# A nanobody against the ribonuclease P protein component

The target was the protein component of ribonuclease P from the Terrabacteria group.

Target sequence: MLSRPQDFAALQEHGAMRSHPLLAARTRRTDLETTRFGLATGRVLGSAVVRNRVRRRLREALRVMAPSFQPGWDVLIIARPAIVAADHEAVVTALGRLLGRAGVLGGREA

Starting nanobody, numbered sequentially along its chain: QVQLQESGGGLVQAGGSLRLSCAASGSNLRILLAGWYRQAPGKQREFVAISDSEEADYAGSVKGRFTISRDNAKNTVYLQMNSLEPEDTAVYYCNVITPRGGYWGQGTQVTVSA

All structures were computed, and the effect of each change was inferred from the predicted interface rather than measured.

## 1. p.Asp57Ile/p.Pro99Phe

The binder was modified through p.Asp57Ile/p.Pro99Phe, and its predicted affinity fell sharply. In the starting design, which remained the reference, Asp57 of CDR2 formed salt bridges with target Arg97 and Arg101. Pro99 of CDR3 lay against target Glu89, its backbone hydrogen-bonded to target His88. The variant could not be placed reliably, so lost charge pairing and added bulk were both possible causes.

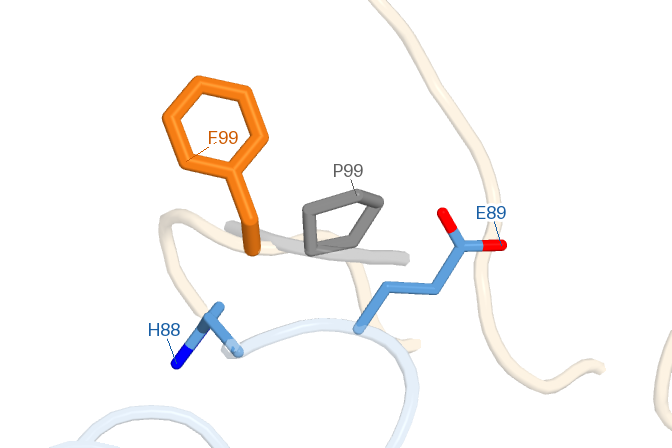
The p.Pro99Phe change near target His88 and Glu89, with the old side chain gray, the new one orange and target residues blue. These views use one predicted model apiece and draw its polar contacts as dashes; the discussion ignores those that don't recur across predictions.

## 2. p.Leu33Asn/p.Arg100Trp

The complex bearing p.Leu33Asn/p.Arg100Trp was predicted to be tighter than the reference. Leu33 of CDR1 had rested against target Thr93, Gly96 and Arg97. Asparagine kept Thr93 and Gly96, and its amide added a hydrogen bond to the Thr93 backbone. In CDR3, tryptophan merely grazed target Val64, as arginine had. Although binder Asp57 lost its salt bridge to Arg97, both changes were carried forward, their separate contributions unknown.

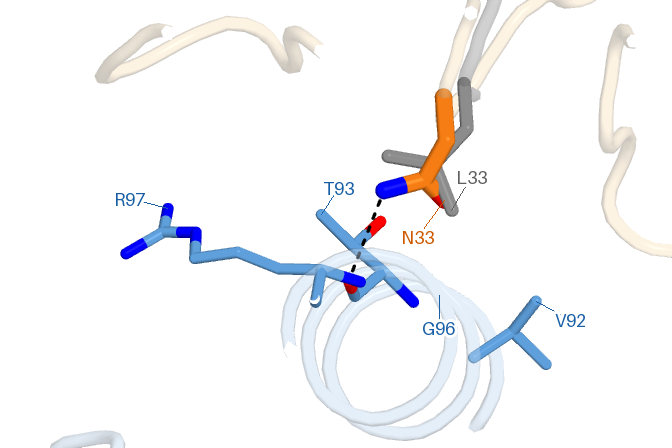
The p.Leu33Asn change with target Val92, Thr93, Gly96 and Arg97.

## 3. p.Leu32Phe

For p.Leu32Phe, the prediction was a severe impairment. Phenylalanine touched target Glu89 and Val92, as leucine had, but its neighbours suffered. Binder Arg30 lost its packing against Glu89, Asn33 left target Gly96, and Pro99 lost its hydrogen bond to target His88. The rigid ring was probably too bulky for this CDR1 site.

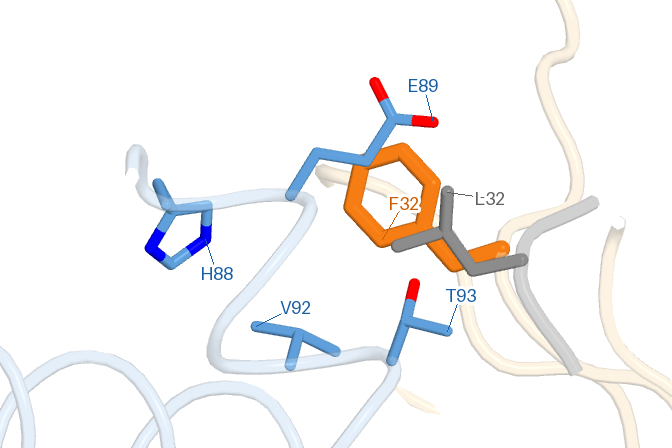
The p.Leu32Phe change with target His88, Glu89, Val92 and Thr93.

## 4. p.Pro99Glu

The predicted effect of p.Pro99Glu was much weaker binding. The backbone hydrogen bond to target His88 survived, but the new carboxylate sat close to target Glu89, and binder Arg30 no longer nestled against that residue. Repulsion between like charges probably compounded the loss of proline's restraint on the loop.

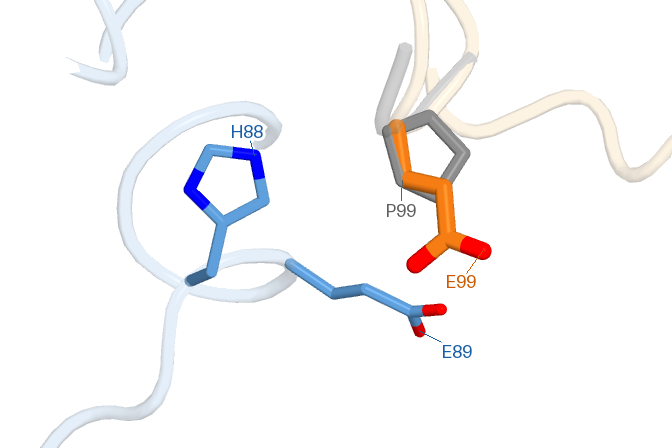
The p.Pro99Glu change beside target His88 and Glu89.

## 5. p.Gly102Ala

Compared with the reference, the binder carrying p.Gly102Ala showed a gain in predicted affinity. This CDR3 glycine had skimmed target Val64 and Ser68, and alanine also brushed Met65. Nearby, binder Trp104 gained a hydrogen bond to Ser68, while Tyr37 lost contact with target Gly106. The methyl group may have steadied the loop against the target helix. This variant became the reference.

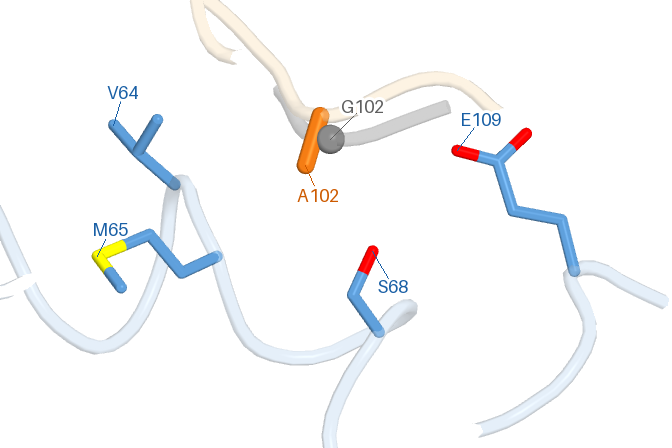
The p.Gly102Ala change near target Val64, Met65 and Ser68.

## 6. p.Glu55Tyr/p.Pro99Tyr

With p.Glu55Tyr/p.Pro99Tyr, the binder's predicted affinity fell. Tyr55 in CDR2 still lay against target Arg97 but could not reproduce glutamate's salt bridge. Tyr99 kept proline's contacts and also leaned on target His88. Some contacts formed elsewhere, but binder Arg30 lost its packing with target Glu89, and Trp104 its hydrogen bond to target Ser68. Either change could have been responsible.

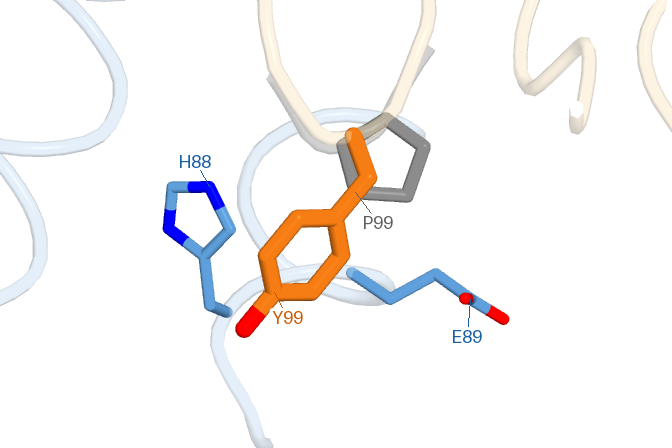
The p.Pro99Tyr change beside target His88 and Glu89.

## 7. p.Glu55Gly

The complex bearing p.Glu55Gly was predicted to be about as tight as the reference, which was kept. Glycine gave up the salt bridge to target Arg97 but hydrogen-bonded to it through the backbone, and binder Glu54 gained a hydrogen bond to target His20. The acid at position 55 thus appeared dispensable, perhaps because binder Asp52 also paired with Arg97.

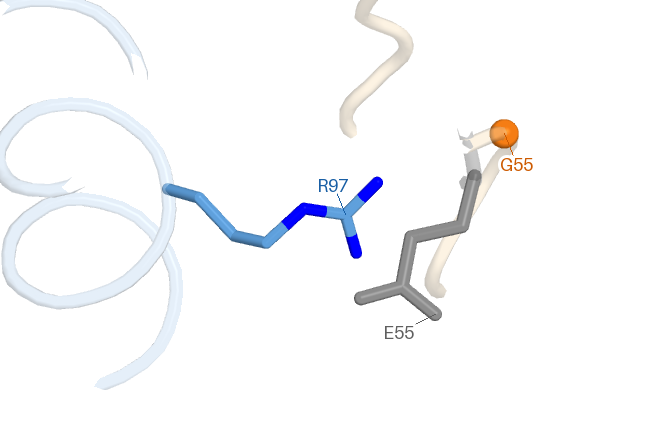
The p.Glu55Gly change beside target Arg97.

## 8. p.Gly101Pro/p.Tyr103Leu

For p.Gly101Pro/p.Tyr103Leu, the computed outcome was a large impairment. In CDR3, glycine had only grazed target Val64, and tyrosine had no consistent partner. Proline brushed target Val64 and Pro67, and leucine brushed target Glu109. These faint contacts did not explain the loss; proline may have strained the loop, or the tyrosine may have supported its shape.

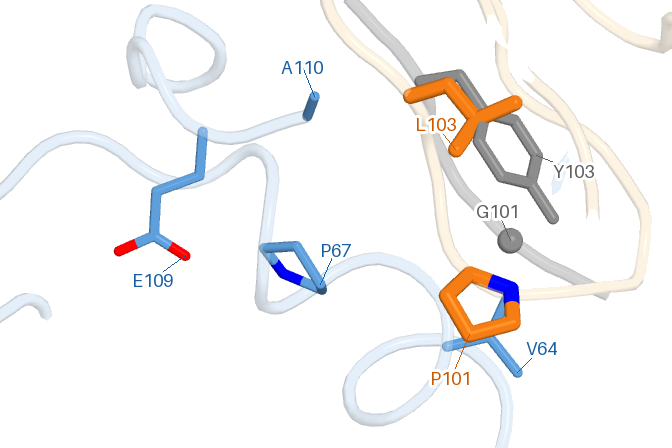
The p.Gly101Pro/p.Tyr103Leu changes near target Val64, Pro67 and Glu109.

## 9. p.Asn95Asp/p.Tyr103Val

The expected effect of p.Asn95Asp/p.Tyr103Val was far weaker binding. Asn95, at the base of CDR3, had been in faint contact with target Ser68 and Leu105, and the variant yielded no dependable binding mode. A charge in that largely uncharged setting may have been costly. Tyr103 had also been replaced again, but never on its own.

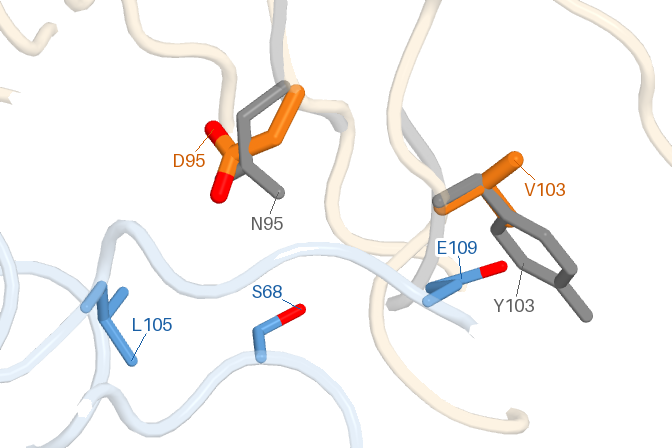
The p.Asn95Asp/p.Tyr103Val variant laid onto the earlier design's pose, near target Ser68, Leu105 and Glu109.

## 10. p.Ile97Val

Relative to the reference, the binder carrying p.Ile97Val showed essentially no change in predicted affinity. Valine, shorter by a carbon, preserved this CDR3 position's hydrophobic contact with target Met65. New hydrogen bonds from binder Tyr37 and Arg45 to the target backbone brought no evident benefit, and isoleucine was retained.

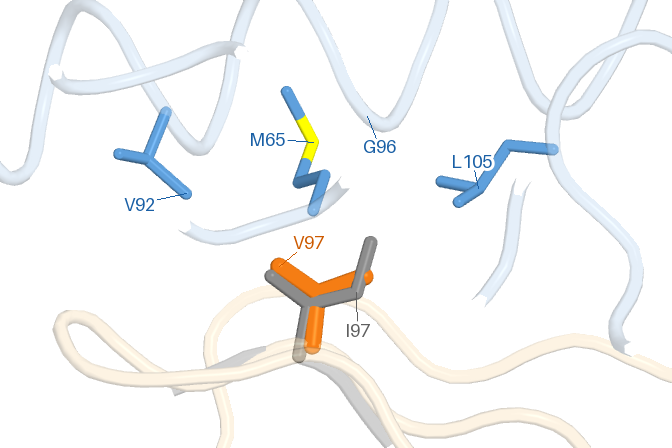
The p.Ile97Val change with target Met65, Val92, Gly96 and Leu105.

## 11. p.Gly101Arg

When the binder was modified through p.Gly101Arg, its predicted affinity rose. Arginine, like glycine, hardly reached target Val64. However, binder Ala102 now formed a backbone-to-backbone hydrogen bond with Val64 and settled against target Met65, while Ile50 met target Arg97. The benefit was probably indirect, through the seating of CDR3. This variant became the reference.

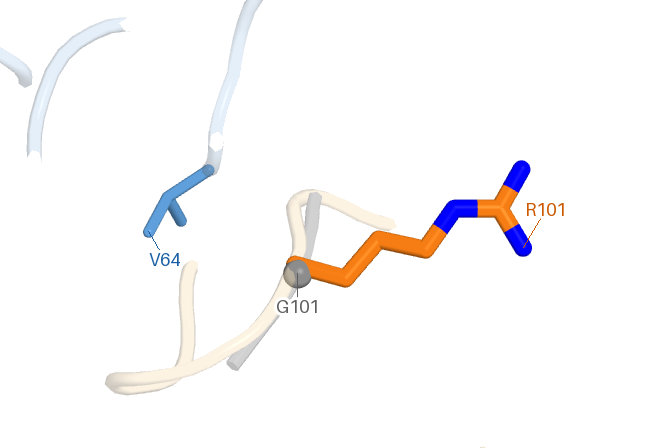
The p.Gly101Arg change near target Val64.

## 12. p.Asp52Arg/p.Glu55Asp

The complex bearing p.Asp52Arg/p.Glu55Asp was predicted to be far looser than the reference. Both original CDR2 acids had formed salt bridges with target Arg97, and Asp52 had also touched target Thr93. Arg52 instead hydrogen-bonded to the backbone of target Gly100, and the shorter Asp55 found no stable partner. The binder shifted, separating its Asn33 from Thr93, plausibly because the charge pairing with Arg97 was gone.

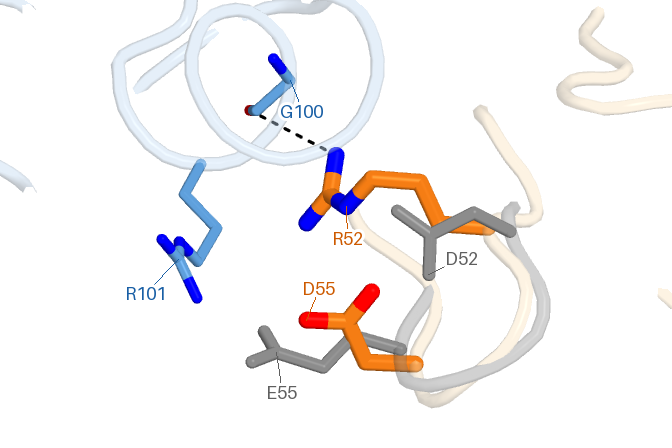
The p.Asp52Arg/p.Glu55Asp changes near target Gly100 and Arg101, with the old binder laid onto the new pose.

## 13. p.Asp52Glu/p.Arg101Ile

For p.Asp52Glu/p.Arg101Ile, the prediction was an impairment. Glu52 preserved the salt bridge to target Arg97 and the contact with Thr93, while Ile101 skimmed target Val64, as arginine had. The contacts offered no clear explanation. The longer acid may have fitted less well, or the benefit of binder Arg101 may have been forfeited.

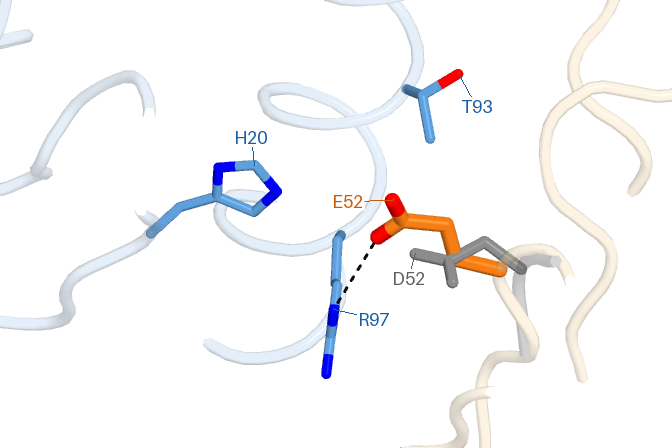
The p.Asp52Glu change with target His20, Thr93 and Arg97.

## 14. p.Leu32Ile/p.Tyr58Ile

The modelled effect of p.Leu32Ile/p.Tyr58Ile was much weaker binding. Ile32 kept leucine's contacts with target Glu89 and Val92 and added Thr93. In CDR2, Tyr58 had only brushed target Arg101, whereas Ile58 hydrogen-bonded to it through the backbone. These added contacts left the loss unexplained, although isoleucine's branching near the backbone could have disturbed either loop.

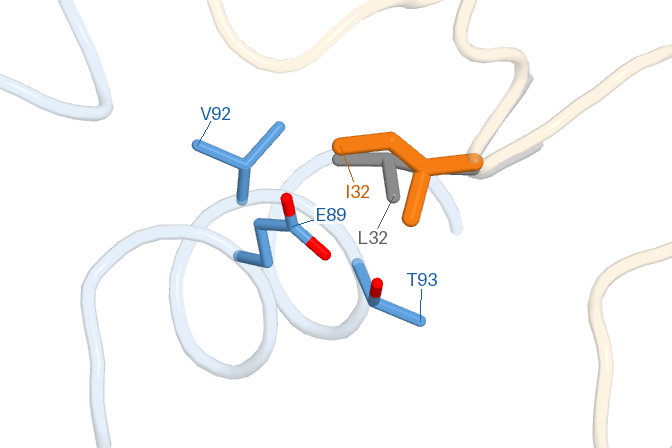
The p.Leu32Ile change with target Glu89, Val92 and Thr93.

## 15. p.Trp100Arg/p.Arg101Gly

Compared with the reference, the binder carrying p.Trp100Arg/p.Arg101Gly showed a loss of predicted affinity. Both positions returned to their starting residues and still only grazed target Val64. The hydrogen bond from binder Ala102 to Val64 and the contact of Ile50 with target Arg97 disappeared. Both had arrived with binder Arg101, supporting an indirect role for it while leaving that of Trp100 unresolved.

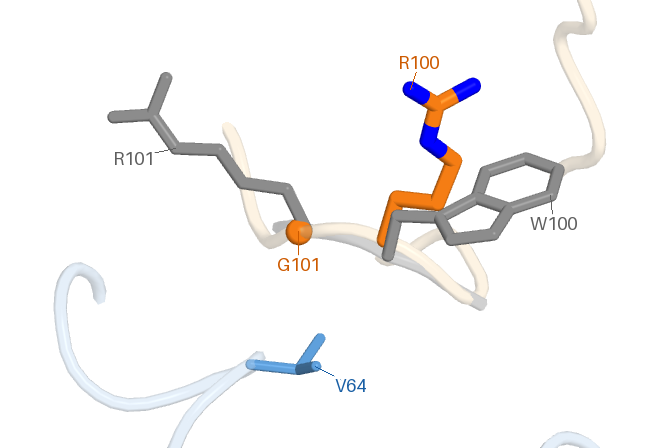
The p.Trp100Arg/p.Arg101Gly changes near target Val64.

## 16. p.Arg30Leu/p.Glu54Asp

With p.Arg30Leu/p.Glu54Asp, the binder's modelled affinity dropped. Arg30 of CDR1 had lain along target Glu89 and formed a salt bridge with it, whereas leucine scarcely reached it. Shortening Glu54 of CDR2 removed only a faint contact with target Arg97. The lost ion pair was the likelier cause, though it was not tested alone.

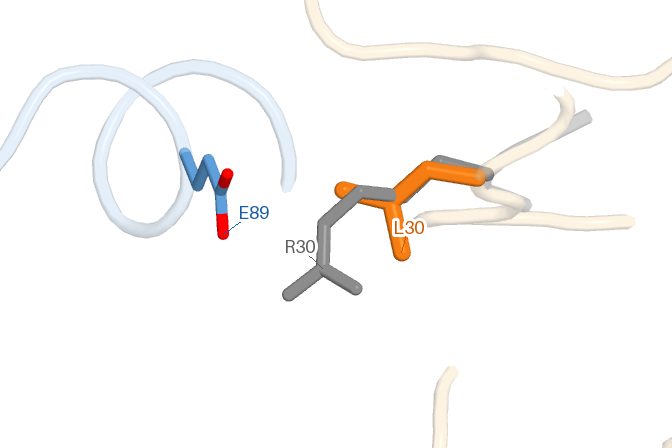
The p.Arg30Leu change beside target Glu89.

## 17. p.Asp52Arg

The complex bearing p.Asp52Arg alone was expected to be far looser than the reference. Arginine lay against target Arg97 and Gly100, putting a positive charge where aspartate had made a salt bridge. The binder again shifted, and its Asn33 lost hold of target Thr93. This charge reversal therefore sufficed for a large predicted loss even with binder Glu55 intact.

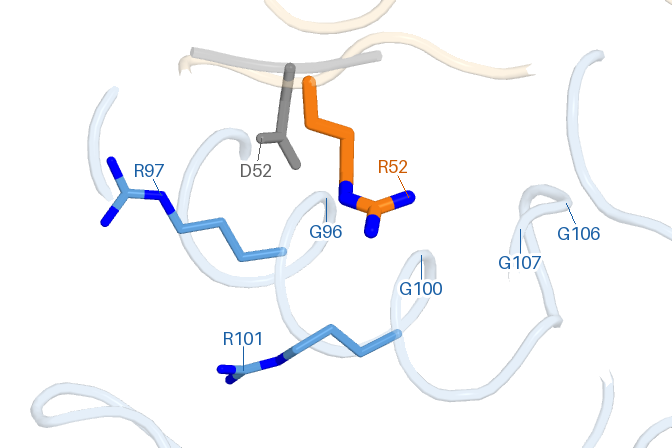
The p.Asp52Arg change near target Arg97, Gly100 and Arg101, with the old binder laid onto the new pose.

## 18. p.Pro99Leu

For p.Pro99Leu, the computed outcome was an impairment. Leucine touched target His88 and Glu89 but lacked the backbone hydrogen bond to His88, and binder Ala102 lost contact with target Met65. Because the glutamate and tyrosine variants had kept that hydrogen bond and also fared worse, proline's compact, restraining ring probably mattered in itself.

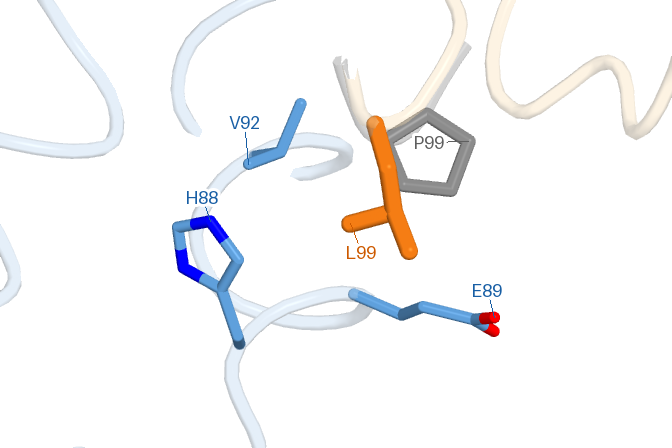
The p.Pro99Leu change with target His88, Glu89 and Val92.

## What the target favored

The best design was variant 11, carrying p.Leu33Asn/p.Arg100Trp/p.Gly101Arg/p.Gly102Ala. It had a confidently modelled interface and was predicted to bind far better than the starting nanobody.

Final sequence: QVQLQESGGGLVQAGGSLRLSCAASGSNLRILNAGWYRQAPGKQREFVAISDSEEADYAGSVKGRFTISRDNAKNTVYLQMNSLEPEDTAVYYCNVITPWRAYWGQGTQVTVSA

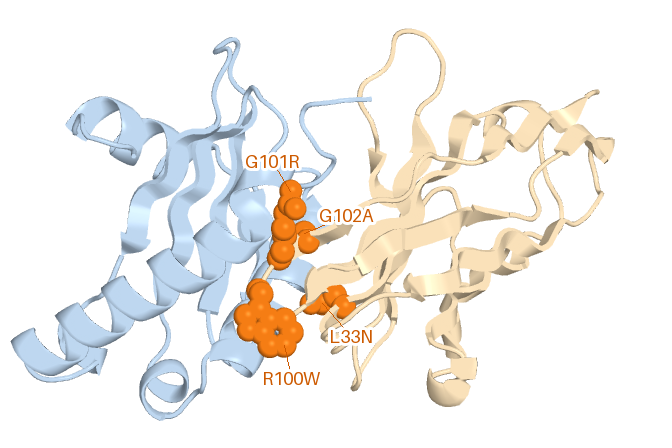
The whole final complex, with the target pale blue, the binder pale orange and side chains that differ from the start as orange spheres.

The predictions favored complementary charges along the target helix bearing Glu89, Arg97 and Arg101, met respectively by binder Arg30, Asp52 and Asp57. The binder's acid at position 55 was expendable. On the same helix, they favored leucine at binder position 32 against Val92 and proline at 99 beside His88. Asparagine at 33 reached the Thr93 backbone, though it was introduced only together with Trp100.

Near target Val64 and Met65, they favored alanine at binder position 102 and arginine at 101, apparently for seating CDR3, and accepted isoleucine or valine at 97. Framework residues, never varied, completed the interface: Tyr37 met target Leu105, Phe47 met Gly100 and Arg101, and Gln44, Arg45 and Trp104 engaged Ser68, Gln70 and Gly106.

The clearest things to avoid were a positive charge at binder position 52, an aromatic ring at 32 and replacement of Pro99, especially by an acid facing target Glu89. Paired changes also suggested caution with binder Tyr103. Throughout, extra contacts alone did not ensure better predicted binding.